# Designing a minibinder for a Rieske domain-containing protein

The target is a Rieske domain-containing protein from Alphaproteobacteria.

Target sequence, possibly a single domain: MIADNDIALWRGEDGQIRAWENRCPHRGMRLSYGIVRGNTLTCLYHGWSYDGAGACAGIPAHPDLTPPKTIRAKAYRAADSGGFIWVANPGETTAAPSIDGDWVPNRSVHIDQAPASLNELADGMGAGLMSKITDHAAIVRVPGVEGEILLAFLDMKEHGAMIHTSVPASASEDAAIAVSKLSTRLRQVFKASSAA

Starting binder sequence: QWHPYMPYTFEVEDPGVDMTGAPSGTIYVNIEKDDGSIVSFIVRRDEDGELVIRLSSDDPDDRELAERFVEEYRDEFQEYLDALQ

Here is the predicted structure of the unmutated complex.
């Protein structure tokens, strides 16, 4: 989700991650509800299919028709790193973050108020910042938790943020659960005020 | 500018439930209770293909909640774990 945070993420048999605007070019149905077969995504509304490049590959109501080349899902650059999927703003020319190590995704939680900075997020987690990767991602350590944690956030502006963690592939289950529980603190730390 | 997203998120109809999968065949589950507290656990398959639950909590109410949730979505958990392979 870049502007309004509504991105369909999917992976075909070729293993290639694809990040598309989450609306079918035909009638605007959310593509994240679609069915992936091979390297093709099929929208549920009228069964229009799209190949890995986003071009319309088939229209079931008109099986003999070659779909117009102008019918395309809107695609963004995307890459795997650190157990996360990175999606670029339109026009971004830099490479995706390249995060060394073998990382496994751990948790994703929504918080009501986006942190003002990566440092504020790390402080809310009780984490020491070991290595900054981007303004929105860092390797951190938490006292009492074994191992490093890859911490990142997706700024959703007035909609808060999504907080993502990855742990090393070598992490114990106890460490992974501990990291998952720390995400609970972030919900409370960044919770919008309520009348109570 | 590059924005991070989590792969393998799984949606259920129950409010307050978040699930994230890892390629190792593990699903991390977060269930928000009515009092705002959160039960966090792992679901995986054992060598016989049966679902097993790992919590760090000793609270029997948390254990019961996790067990009822996993039984309710038993077929979905098997499908989610298949998708992680």

All structures and changes in binding described here come from computation, not measurement.

## Tyr28Glu

Binder Tyr28 rests against target Asn106 and Ala176. What happens when it becomes glutamate?

Computed binding goes down, so the starting design remains the baseline, the best design so far. No reliable bound arrangement emerges, perhaps because a carboxylate cannot replace the ring's packing surface.

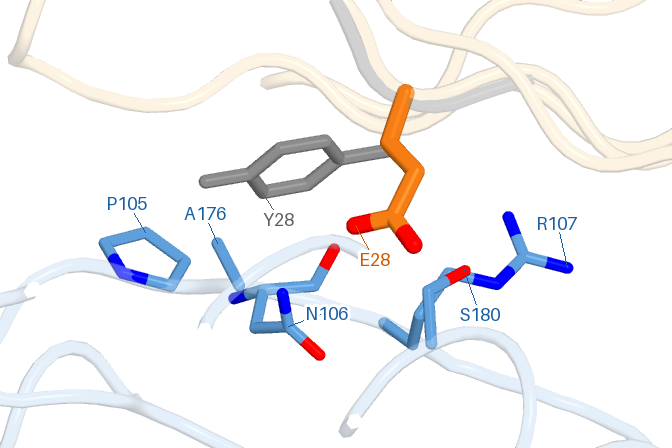
Tyr28Glu overlaid on the earlier pose near target Asn106 and Ala176, with the old side chain gray, the new one orange and target residues blue. Each close-up shows one of several predicted models, with close polar atoms joined by dashes; only those that persist from model to model count as bonds in the text.

## Pro7Leu, Tyr8Arg and Val29Ile

In a binder loop, Pro7 touches target Gly83, Ile85 and Pro105, while Tyr8 grazes target Arg11. Binder Val29, on a strand, has no lasting contact. How does substituting all three fare?

Computed binding goes up sharply, and this design becomes the baseline. The binder shifts: Leu7 meets target Leu9, Trp10, Arg11 and Ile17, Arg8 brushes target Met162, and Ile29 stays out of steady contact. Leucine's nonpolar reach may help, but no substitution can be credited alone.

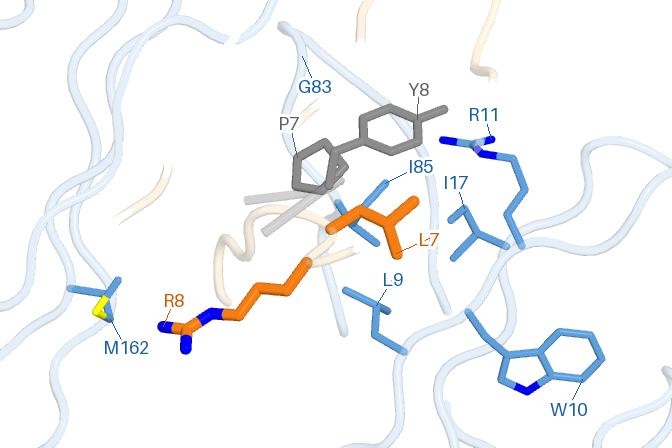
Pro7Leu and Tyr8Arg with target Leu9, Trp10, Arg11, Ile17 and Met162.

## Ser56Asp

Binder Ser56, in a loop, touches target Ala176 and hydrogen-bonds with target Asn106 and Ser180. What does aspartate do here?

It is predicted to be very harmful. The binder moves, placing Asp56 against target Ile177 and in a salt bridge with target Lys181. That bridge apparently cannot repay the loss of serine's close fit.

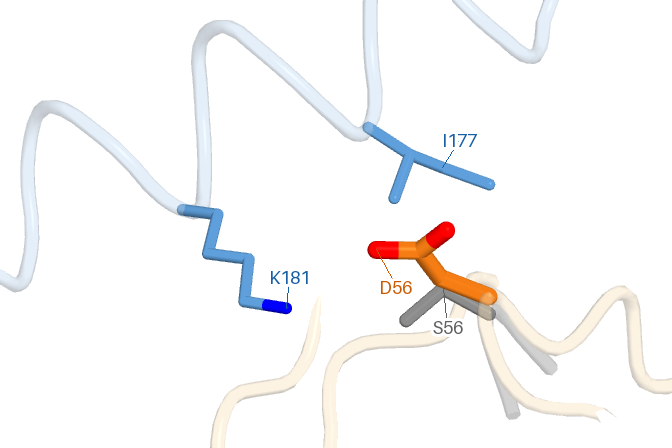
Ser56Asp near target Ile177 and Lys181, with the old binder overlaid on the new pose.

## Glu13Ser

Binder Glu13 sits in a loop without persistent target contact. Does changing it to serine matter?

Computed binding goes down steeply, and the binder cannot be placed with confidence. The contacts do not explain this.

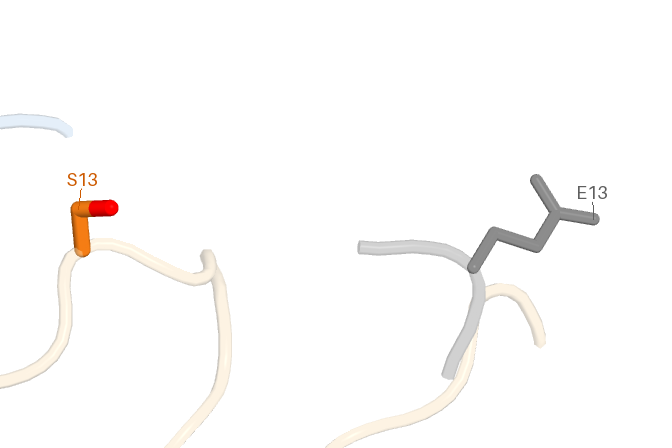
Glu13Ser overlaid on the earlier pose, with no target residue close enough to draw.

## Gln1Asn, Arg8Gln and Tyr28Arg

The backbone of binder Gln1 hydrogen-bonds to target Asn89 and Glu92. Binder Arg8 skims target Met162, and binder Tyr28 now lies against target Val104 and Pro105. What follows from replacing them together?

The combination is predicted to be very harmful and leaves the pose uncertain. Losing the Tyr28 ring would fit the glutamate result, although the other substitutions may contribute.

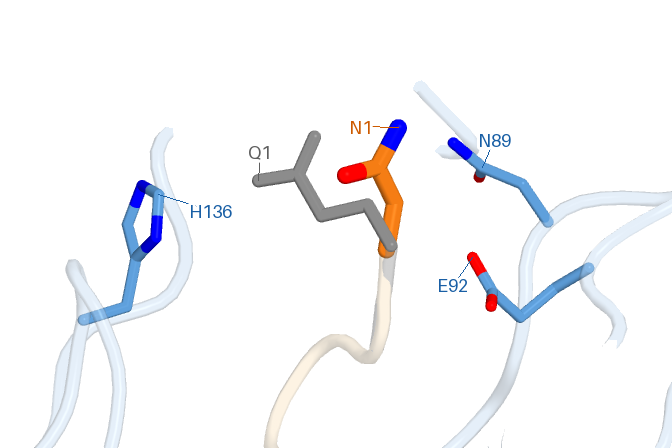
Gln1Asn beside target Asn89, Glu92 and His136.

## Glu11Ile

Binder Glu11, another loop residue, has no regular target partner. How does nonpolar isoleucine compare?

Computed binding goes far down, with no dependable complex. No lost contact accounts for this, though the binder's own conformation might be affected.

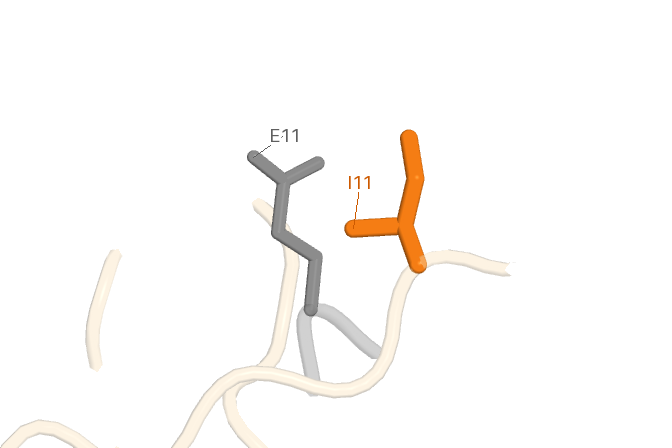
Glu11Ile overlaid on the earlier pose, with no target residue within drawing range.

## Ile38His

On a binder strand, Ile38 leans on target Ser108, and its backbone hydrogen-bonds to target Arg107 and Ser108. Can histidine take its place?

The substitution is predicted to be very harmful, and no convincing pose remains. Branched isoleucine favors strands and may support this backbone pairing better than a polar ring.

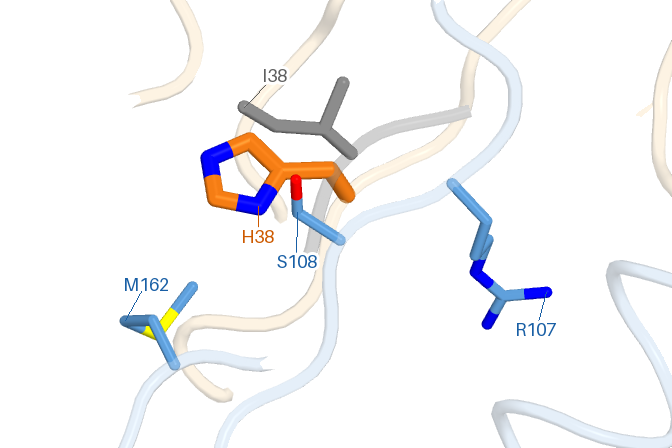
Ile38His beside target Arg107, Ser108 and Met162.

## Tyr5Leu, Arg54Met and Asp58Glu

Binder Tyr5 nestles among target Ile7, Val87 and Leu154. Binder Arg54 hydrogen-bonds to the target backbone at Pro168 and Ala171, and binder Asp58 pairs with target Lys181. What do these substitutions do together?

Computed binding goes down greatly, and the binder's placement becomes unclear. A lost ring, lost hydrogen-bond donors or a longer acid could each be responsible.

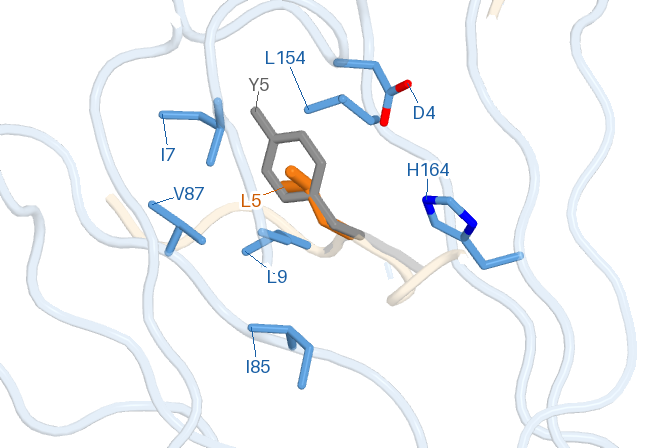
Tyr5Leu among target Ile7, Leu9, Ile85, Val87 and Leu154.

## Ser40Ala

Binder Ser40 lies against target Pro105 and pairs backbones with target Asn106. What if alanine removes its hydroxyl?

This small change is predicted to be very harmful. The binder shifts, and Ala40 touches target Lys181 instead. Alanine can make the same backbone bonds, so serine's contribution may be indirect.

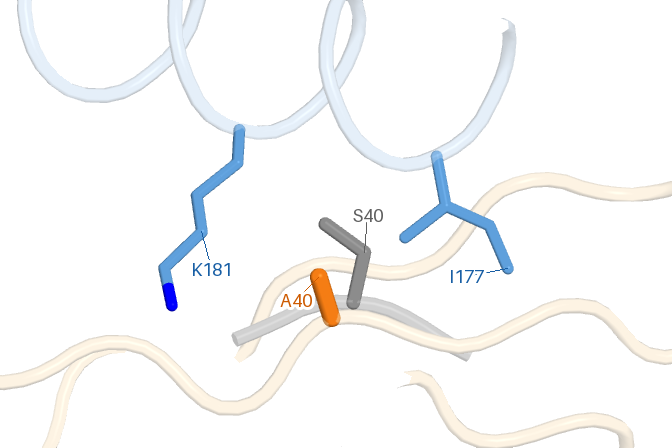
Ser40Ala near target Ile177 and Lys181, with the old binder overlaid on the new pose.

## Pro4Ala

In the binder's first strand, Pro4 fits against target Trp86, Ala152, Phe153 and His164. Does alanine suit this spot?

Computed binding goes down sharply, leaving no trustworthy pose. Proline probably both fills this largely aromatic pocket and holds the backbone in shape.

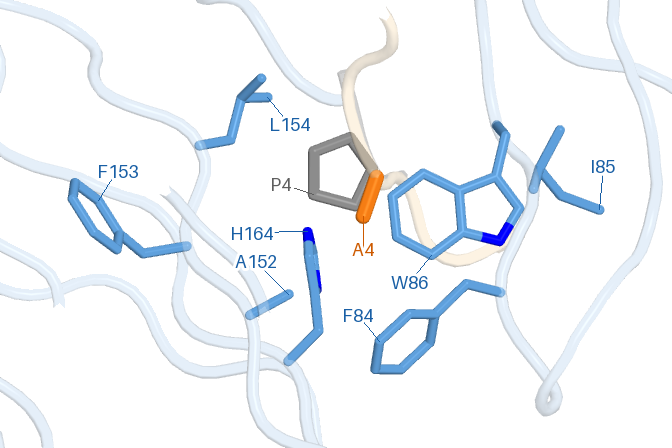
Pro4Ala among target Trp86, Ala152, Phe153 and His164.

## Asp18Leu, Ile38Gln and Ile53Val

Binder Asp18 and Ile53 only graze target Arg11 and Glu173, respectively, while binder Ile38 bonds with target Arg107 and Ser108. How do these strand substitutions fare?

Together they are predicted to be very harmful. In a shifted pose, binder Leu18 brushes target Arg107 and Ser108, binder Gln38 just reaches target Thr184, and binder Val53 lacks steady contact. Losing isoleucine at 38 may matter, as with histidine, but is not isolated here.

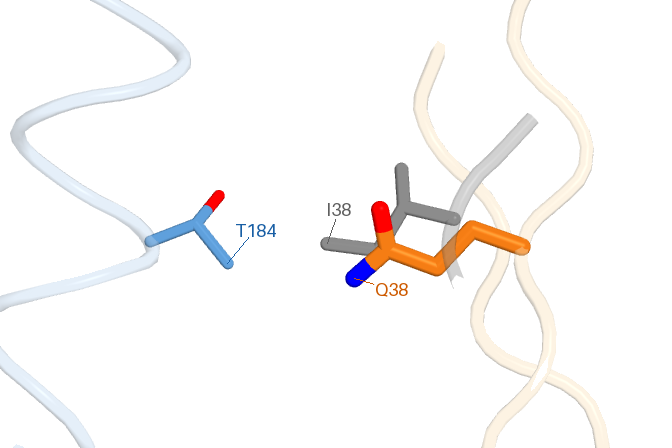
Ile38Gln near target Thr184, with the old binder overlaid on the new pose.

## Ser24Asp

Binder Ser24 hydrogen-bonds from a loop to target Asp102. What happens when it too becomes aspartate?

Computed binding goes up, and Asp24 joins the baseline. It has no stable contact itself, but the pose shifts: binder Met6 gains target Arg107 and Ser108, and binder Leu7 gains target Ile85. Repulsion between the acids may favor this arrangement.

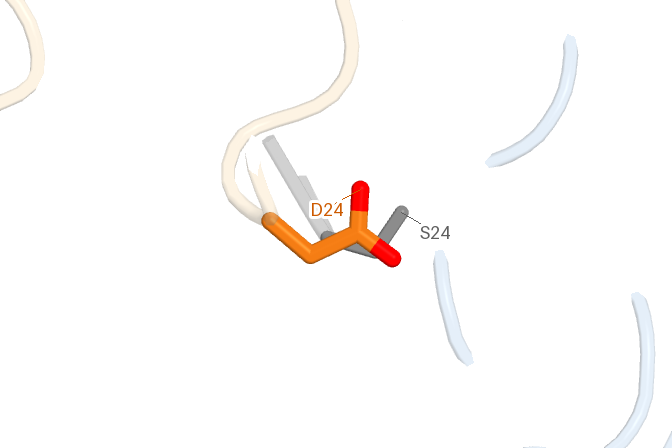
Ser24Asp, with the old binder overlaid on the new pose and no target residue near enough to draw.

## Tyr5Phe

Binder Tyr5 sits among target Ile7, Leu9, Val87 and Leu154 and hydrogen-bonds to the backbone of target Ile2. Does its hydroxyl matter?

Removing it is predicted to be harmless but brings no clear gain, so the baseline keeps tyrosine. Phe5 retains the packing and trades that hydrogen bond for nonpolar contact with target Ile2, suggesting that the ring does most of the work.

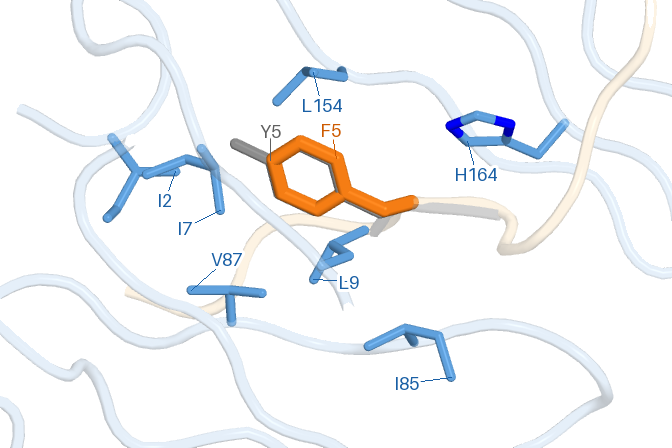
Tyr5Phe among target Ile2, Ile7, Leu9, Val87 and Leu154.

## Asp18Glu

Binder Asp18 now forms salt bridges with target Arg107 and Arg187 and a hydrogen bond with target Thr184. What does a longer acid do?

Computed binding goes down markedly, although Glu18 keeps those partners. Binder Thr20 loses its bond to target Ser108, and binder Leu7 leaves target Ile85. The extra length may strain the fit, but the contacts hardly explain so large a drop.

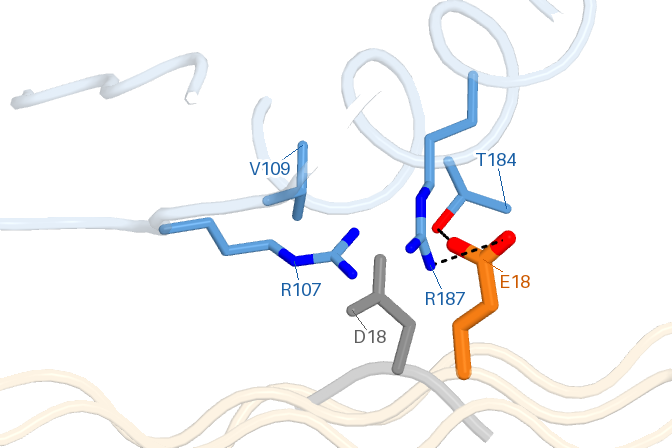
Asp18Glu beside target Arg107, Thr184 and Arg187.

## Asp18Ser, Arg44Val and Arg54Gln

Binder Asp18 pairs with target Arg107 and Arg187, binder Arg44 with target Glu173, and binder Arg54 with target Glu173 and Asp174. What if all three lose their charge?

Computed binding is about unchanged, and the baseline stands. The binder repositions, with Ser18 free of steady contact, Val44 on target Tyr33 and Gln54 on target Leu44. New contacts, including a salt bridge from binder Asp24 to target Arg30, may compensate.

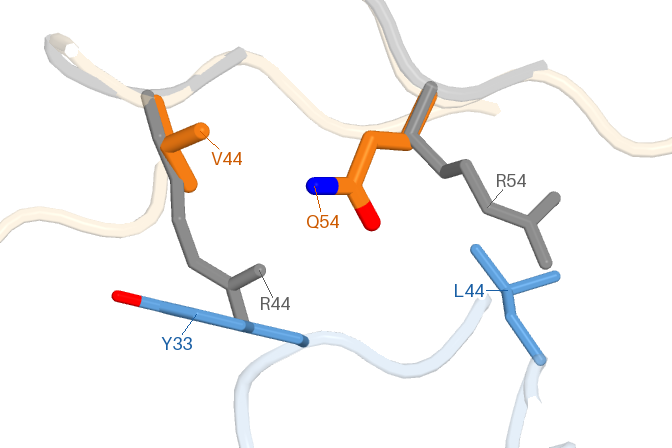
Arg54Gln and Arg44Val near target Tyr33 and Leu44, with the old binder overlaid on the new pose.

## Leu7Asp

Binder Leu7 touches target Leu9, Ile17 and Ile85. How does aspartate fare in its place?

It is predicted to be helpful and enters the baseline. Asp7 still touches target Ile85 and adds a salt bridge with target Arg11. Charge pairing at the edge of this nonpolar patch seems to outweigh the lost packing.

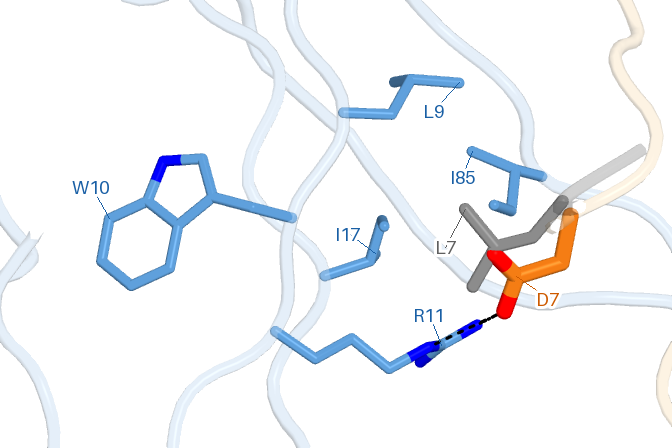
Leu7Asp with target Leu9, Arg11, Ile17 and Ile85.

## Pro4Arg, Asp18Ile and Phe41Tyr

Binder Pro4 occupies the pocket by target Trp86, binder Asp18 bridges target Arg107 and Arg187, and binder Phe41 lightly touches target Ile177. What comes of replacing all three?

Computed binding goes down heavily, with no credible pose. Bulky, charged arginine probably suits the proline pocket poorly, although the substitutions cannot be separated.

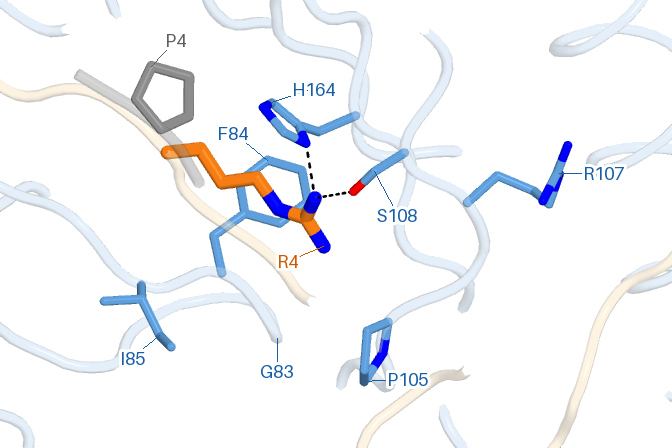
Pro4Arg near target Phe84, Ile85, Pro105, Arg107 and His164.

## The resulting design and what the target wants

The best design is the baseline reached with Leu7Asp. Relative to the start it carries Pro7Asp, Tyr8Arg, Ser24Asp and Val29Ile, and its computed binding is far higher.

Final binder sequence: QWHPYMDRTFEVEDPGVDMTGAPDGTIYINIEKDDGSIVSFIVRRDEDGELVIRLSSDDPDDRELAERFVEEYRDEFQEYLDALQ

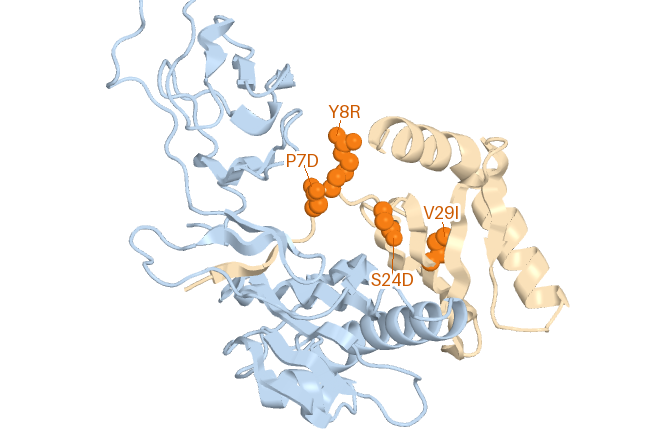
The final complex, with the target pale blue, the binder pale orange and side chains that differ from the start as orange spheres.

The predictions favor an N-terminal binder strand that pairs backbones with target Ile85 and Val87. Along it, binder Trp2, never varied, lies against target Arg77, Trp86 and Pro97. Proline is preferred at binder position 4, and either tyrosine or phenylalanine serves at 5. Just beyond, aspartate is favored at 7, facing target Arg11.

Elsewhere on the binder, the predictions favor aspartate at 24, apparently through the pose, and aspartate over glutamate at 18, between target Arg107 and Arg187. The salt bridges of binder residues 18, 44 and 54 appear replaceable when the binder repositions. Binder Tyr28, Ile38 and Ser40, which finally face the target helix spanning Ala176 to Arg185, are best kept aromatic, branched and small polar, respectively.

The predictions disfavor a charge at binder position 28 or 56 and the replacement of binder Pro4. They also caution against treating binder Glu11 and Glu13 as free to change merely because they lack steady target contacts.